The site on this DUF1840 domain-containing protein from Pseudomonadota posed a mixed chemical problem. A binder had to satisfy the polar backbone of a strand, cover the apolar side chains around it, and accommodate a neighbouring helix carrying both positive and negative charge. All structures and binding outcomes described here were computed; none was measured.

Target sequence: MLIIFKSDAYADITMFGDVAHRLLRMMGHSGTVPGAILAEDVPAVLDRLKRSIEHEKPRAPETDDEPEAEGSNDQTVSLTHRALPLIELLTAAAKKQSNVMWEKM

Starting binder sequence: SKEEIEFLRMQAKKLASDKEGLLRILRSLLANFGEFAKIYKIVKNSSEKDLKKAEKKVRKMIYKKIDELEKELAAAQ

This is the structural model for those sequences.
Amino acid sequence: MLIIFKSDAYADITMFGDVAHRLLRMMGHSGTVPGAILAEDVPAVLDRLKRSIEHEKPRAPETDDEPEAEGSNDQTVSLTHRALPLIELLTAAAKKQSNVMWEKM
Amino acid sequence: SKEEIEFLRMQAKKLASDKEGLLRILRSLLANFGEFAKIYKIVKNSSEKDLKKAEKKVRKMIYKKIDELEKELAAAQ
């Protein structure tokens, strides 16, 4: 099942249903499809998603001139990466004061 | 799974070499497959000259993933 996230502020993002439901739960939403977040609620929802991801993040980079390894095999790093497009969509919607909606494709 | 393979084939058909088109495809790829994170960040910071190279790399990554998934599906049967 594919779910598409839409806002007037950003390009559409297509996700598999499992990924979408997980992210919606992290946003504090019931995970119902279709659904919407009113523009006035977008900043709070964005903040909640960011906090949820931060609580799952193992650490920040702290080594001096040694960059953090760019491996993609860590489950926590993968979740952070997969949430990035939706975070960008929500960020743009917050700035433009736009609604966000999602539906089954 | 078959659904993942069809999704990847759909993204490969939509691939473009302009920055906005490539980013649009990469956002949907990254949302579903974390291994696209590095190339997504590279494309966000790329000049127009590098986009043709990046598009080729993304296509190659898509077909590599399709091949892996097809082998997994065949092994399960």

In the starting model, E4 and F7 of binder helix 1 lay against the target's strands, sharing F16. From helix 2, S28 and N32 hydrogen-bonded to the target's strand backbone, A31 touched its M15, R27 engaged its loop residue Y10, and L30 rested on its helix. Binder helix 3 followed that same target helix with A37, Y40 and K44. All edits were to the binder, and each candidate was compared with the baseline, the best design up to that point.

Y40E was predicted to impair binding severely. The tyrosine had lain against target L84 and E88 and hydrogen-bonded to the latter, whereas the candidate had no reliable pose. Glutamate probably failed by removing the ring and bringing a negative charge toward E88.

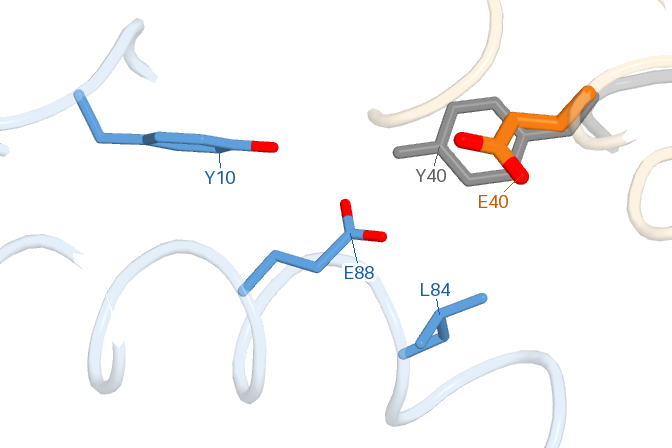
Y40E laid onto the baseline pose near target Y10, L84 and E88, with the old side chain gray, the new one orange and target residues blue. These views use one predicted model apiece and draw its polar contacts as dashes; the text goes by what most predictions agree on, which may be fewer bonds.

A31L also caused a large predicted impairment. The alanine methyl had fitted against target M15, and with leucine the complex could not be modelled with confidence. This suggested too little room for a larger side chain, even an apolar one.

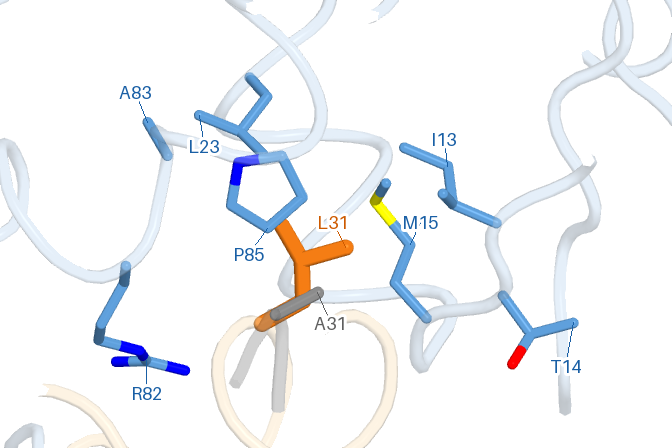
A31L with target I13, T14, M15, R82 and P85 among the surrounding residues.

With E4V, predicted binding was strongly impaired. Despite its charge, the glutamate had served as a packing partner for target F16, and no dependable pose remained without it. Valine may have been too short to reach the ring, or less suited to the binder's helix.

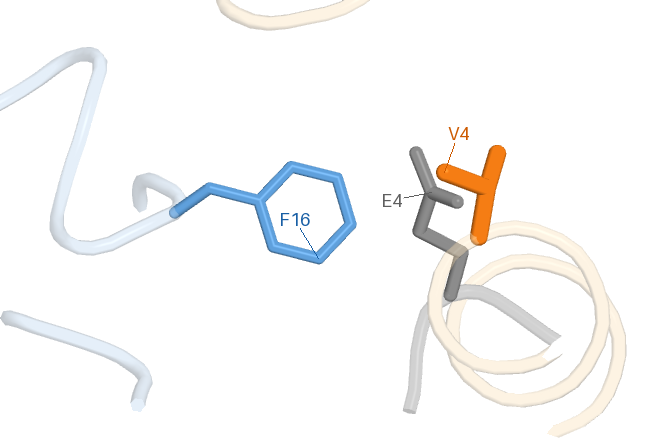
E4V beside target F16.

L30I+K38L+K41L was predicted to impair binding greatly. Binder L30 had nestled among target H81, L84 and P85, while K41 only grazed H81 and K38 made no lasting contact. The candidate's placement was uncertain. Altered branching at position 30 was a plausible cause, but could not be separated from the loss of the lysines.

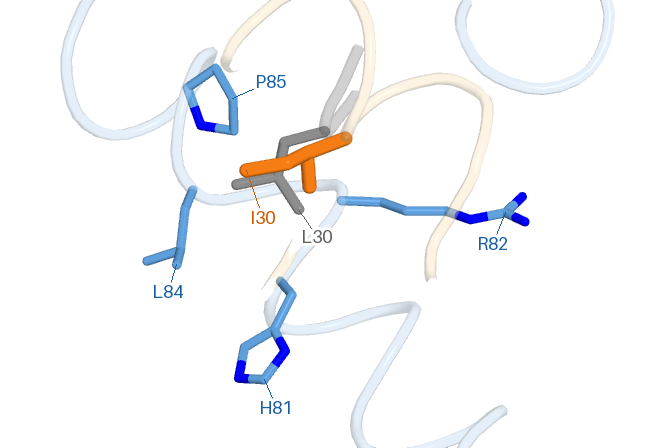
L30I against target H81, R82, L84 and P85.

G34P was predicted to improve binding and became part of the baseline. Glycine, at the start of binder helix 3, had only brushed target S78, H81 and R82; the proline ring sat firmly against S78 and R82. Proline is well tolerated in a helix's first turn, so it may have stiffened the backbone while adding contact surface.

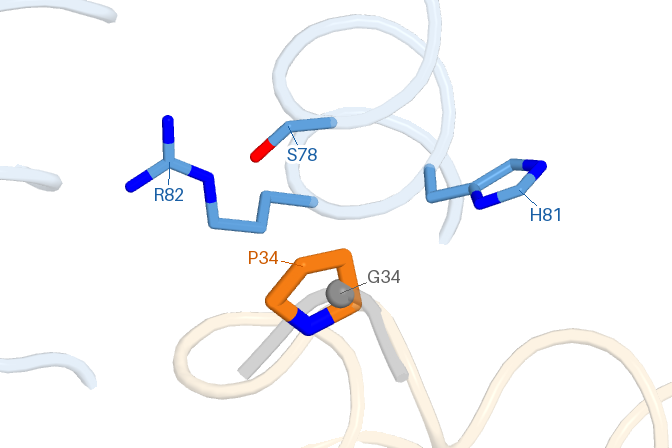
G34P near target S78, H81 and R82.

On this new baseline, F7L sharply impaired predicted binding. The phenylalanine had spanned target L2, T14 and F16, and the leucine candidate found no convincing pose. Hydrophobicity alone was apparently insufficient where a broad, flat ring had covered the strands.

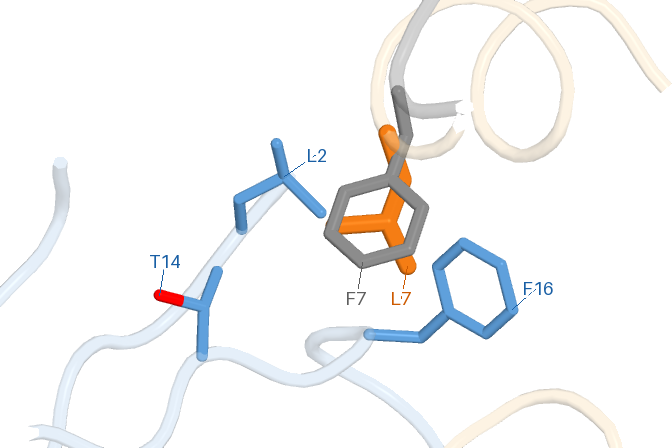
F7L facing target L2, T14 and F16.

For S28N the prediction was improved binding, and the edit was carried forward. Serine had both touched target T14 and hydrogen-bonded to its backbone; asparagine kept only the hydrogen bond. The contacts did not explain the gain, although the amide may have offered better bonding geometry.

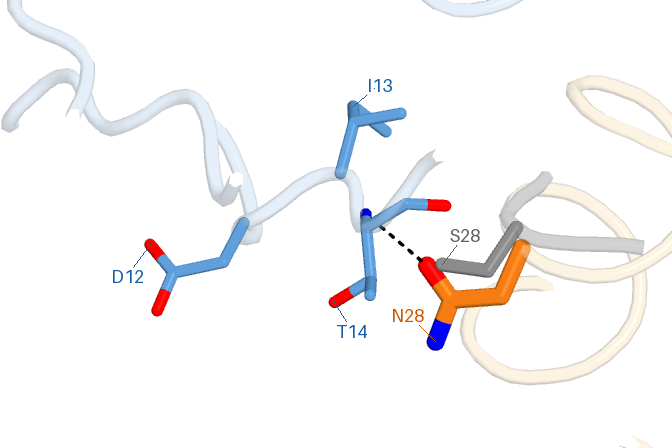
S28N alongside target D12, I13 and T14.

K38G left predicted binding essentially unchanged and was not adopted. Neither lysine nor glycine at this helix 3 position touched the target consistently, in keeping with a side chain outside the interface.

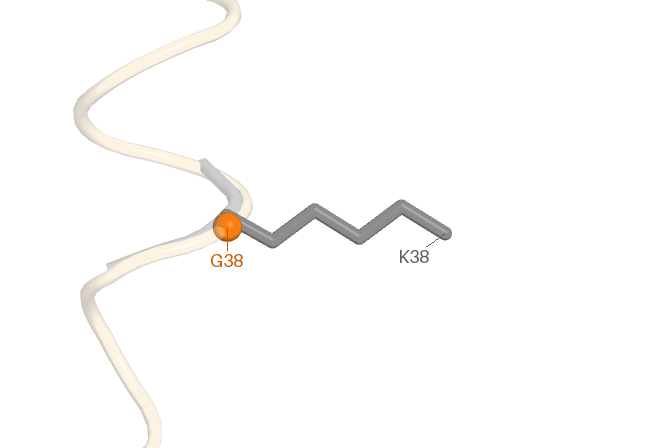
K38G, with no target residue close enough to be drawn.

R27L was predicted to impair binding heavily. In the baseline, the arginine hydrogen-bonded to target Y10, lay against Y10, I13 and P85, and formed a salt bridge with E88. Leucine, which yielded no trustworthy pose, could supply apolar surface but no polar partner for this part of the site.

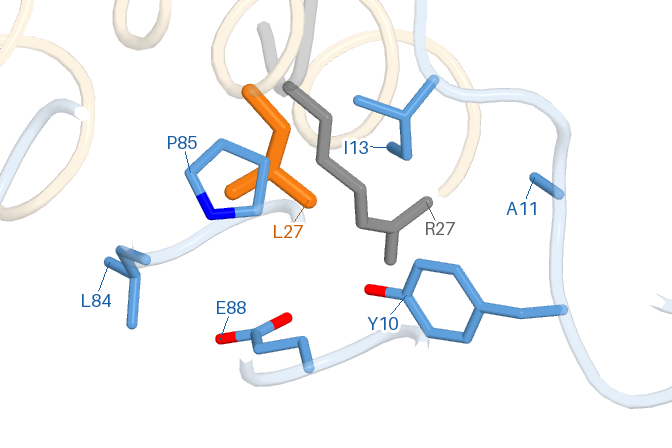
R27L among target Y10, A11, I13, L84, P85 and E88.

The combination E4A+A31S+A37Q produced a large predicted impairment. The original residues had rested on target F16, M15 and H81, respectively, and the candidate could not be placed reliably. Shortening the first, making the second polar or enlarging the third could each have disturbed the fit.

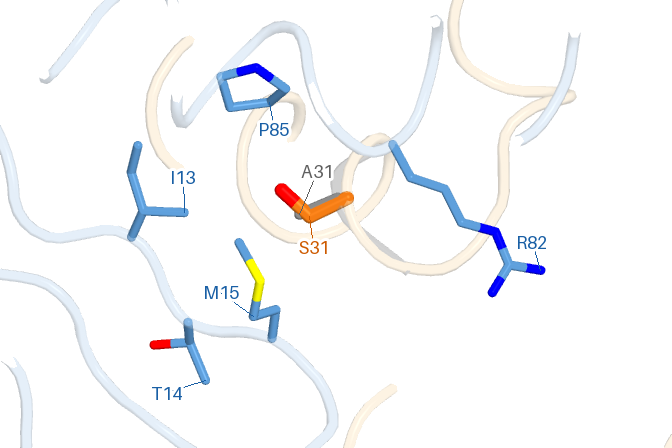
A31S near target I13, T14, M15, R82 and P85.

Predicted binding was greatly impaired by F33L. This phenylalanine, in the loop between binder helices 2 and 3, had only skimmed target F16 and R82, and leucine retained the faint R82 contact. So small a change hardly accounted for the outcome; the ring may have supported the binder's own turn.

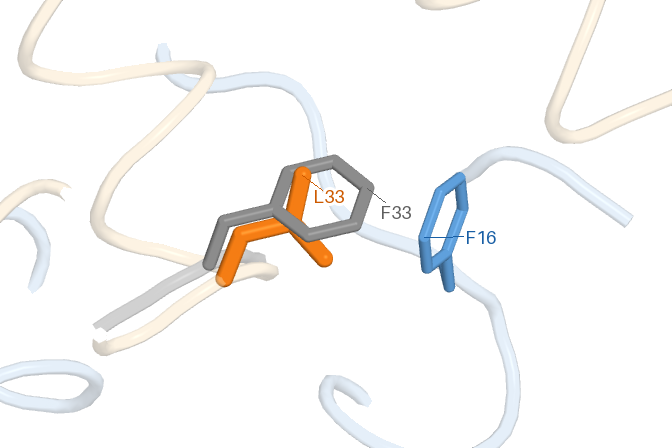
F33L beside target F16.

K44D was predicted to impair binding substantially. The lysine's salt bridge with target E88 gave way to a carboxylate close to that glutamate, and binder Y40 also stopped packing against E88. Repulsion between like charges was the likely explanation.

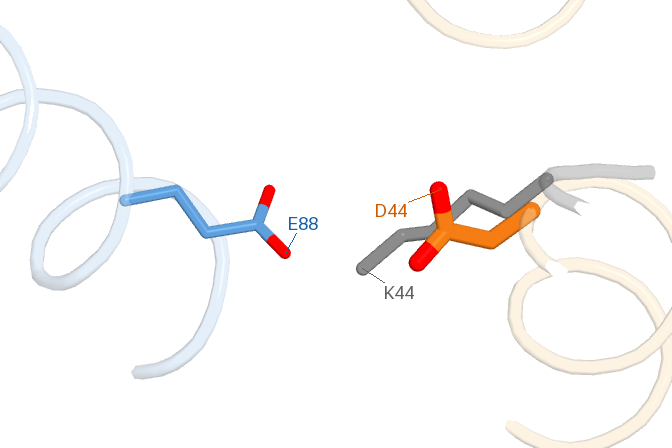
K44D opposite target E88.

A37G impaired predicted binding, though more moderately. Alanine had pressed against target H81, which glycine scarcely reached. A new hydrogen bond from the backbone of binder P34 to H81 evidently did not offset the missing methyl, or perhaps the added flexibility of helix 3.

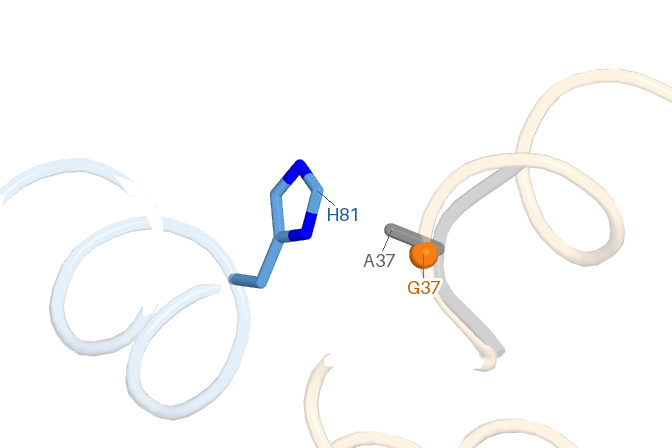
A37G next to target H81.

With N28H, the predicted impairment was severe. Asparagine had hydrogen-bonded to the backbone of target T14, whereas histidine left the binding mode unresolved. Imidazole can also form hydrogen bonds, so its bulk or geometry was the more probable obstacle at a position that had accepted serine and asparagine.

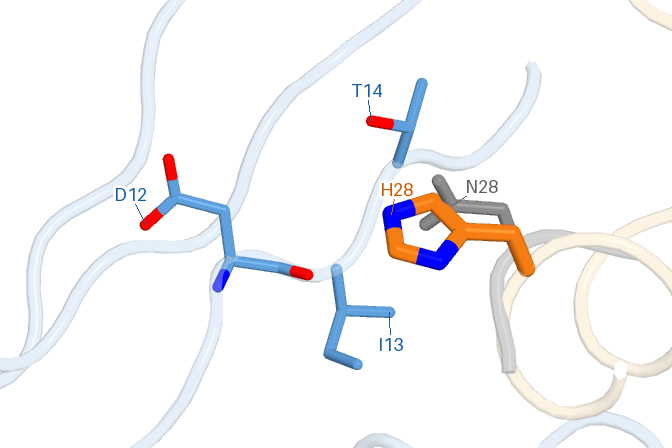
N28H alongside target D12, I13 and T14.

E3L+F33I+P34L was predicted to impair binding by a wide margin. Binder E3 had hydrogen-bonded to the backbone of target M1 and touched F16, F33 had lightly met F16 and R82, and P34 had rested on S78 and R82. No credible pose emerged. The earlier F33L result made position 33 a suspect, but the edits were not separable.

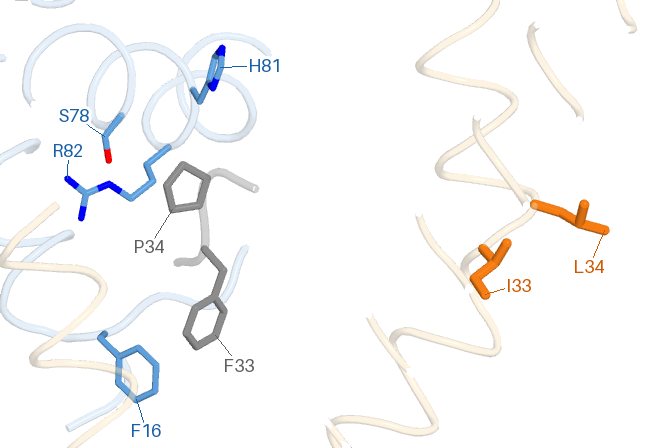
P34L and F33I laid onto the baseline pose near target F16, S78, H81 and R82.

R24S+R27D+K44Q was predicted to improve binding, and all three edits entered the baseline. Binder R24 had made no persistent contact, while S24 lightly touched target A11 and D12. D27 preserved the hydrogen bond to target Y10 and the packing on Y10 and P85, but gave up the I13 contact and the E88 salt bridge. Q44 replaced the other salt bridge to E88 with a hydrogen bond, and binder Y40 loosened from L84 and E88.

These mostly diminished contacts did not explain the improvement, and no single edit could be credited. The salt bridges were nevertheless dispensable in this combination. Read alongside R27L, the result suggested that position 27 needed a hydrogen bond to Y10 more than a positive charge.

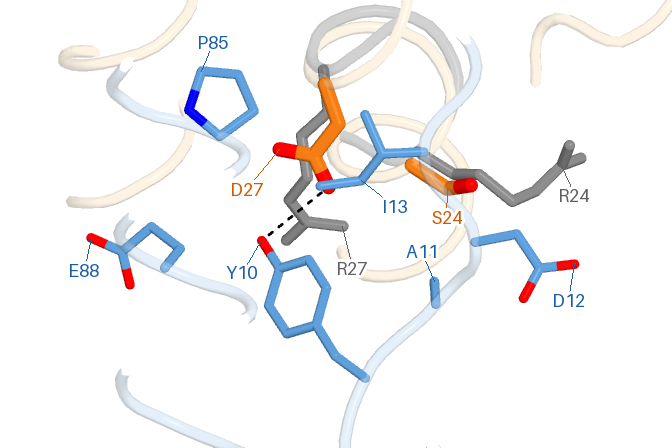
R27D and R24S near target Y10, A11, D12, I13, P85 and E88.

Y40I strongly impaired predicted binding. By then the tyrosine only grazed target Y10, L84, P85 and E88, yet isoleucine made no stable contact at all, and binder D27 lost its packing on Y10. Together with Y40E, this suggested that the aromatic ring helped to organize this end of the interface even when its own contacts were light.

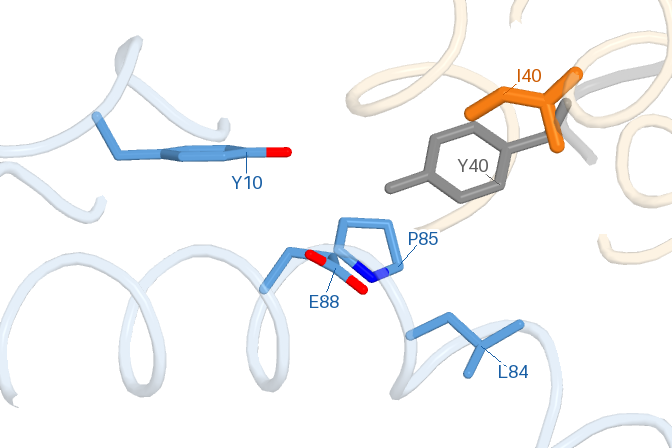
Y40I near target Y10, L84, P85 and E88.

The best design overall carried R24S+R27D+S28N+G34P+K44Q. It was predicted to bind far better than the starting design, and its interface was modelled with confidence.

Final binder sequence: SKEEIEFLRMQAKKLASDKEGLLSILDNLLANFPEFAKIYKIVQNSSEKDLKKAEKKVRKMIYKKIDELEKELAAAQ

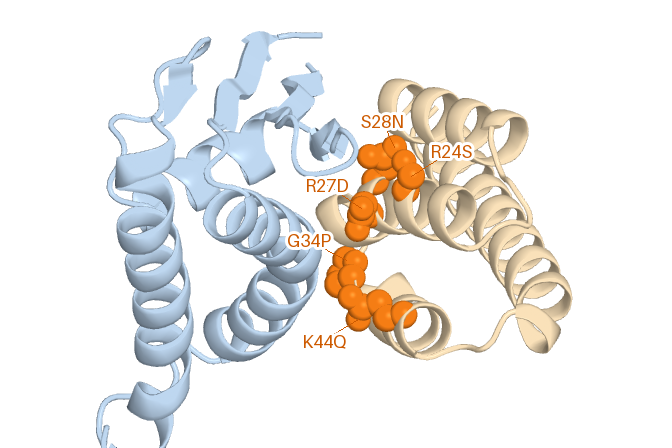
The whole final complex, with the target pale blue, the binder pale orange and side chains that differ from the start as orange spheres.

Along the target's strands, the predictions favored an aromatic ring at binder position 7 over L2, T14 and F16, a long side chain such as glutamate at 4 against F16, and a small alanine at 31 against M15. Asparagines at 28 and 32 supplied hydrogen bonds to the strand backbone, although 32 was never varied. The target's loop residue Y10 was best served by a hydrogen-bonding partner at 27.

Along the target's helix, the favored arrangement placed binder P34 on S78 and R82, A37 on H81, and L30 among H81, L84 and P85, though L30 was never tested alone. Target E88 accepted lysine or, in the final combination, neutral glutamine at 44. Binder F33 and Y40 were worth keeping despite their light contacts, whereas the side chain at 38 mattered little. The predictions argued against acidic residues at 40 or 44 near E88, extra bulk at 28 or 31, glycine at 37, and aliphatic replacements at 4, 7, 27, 33 or 40.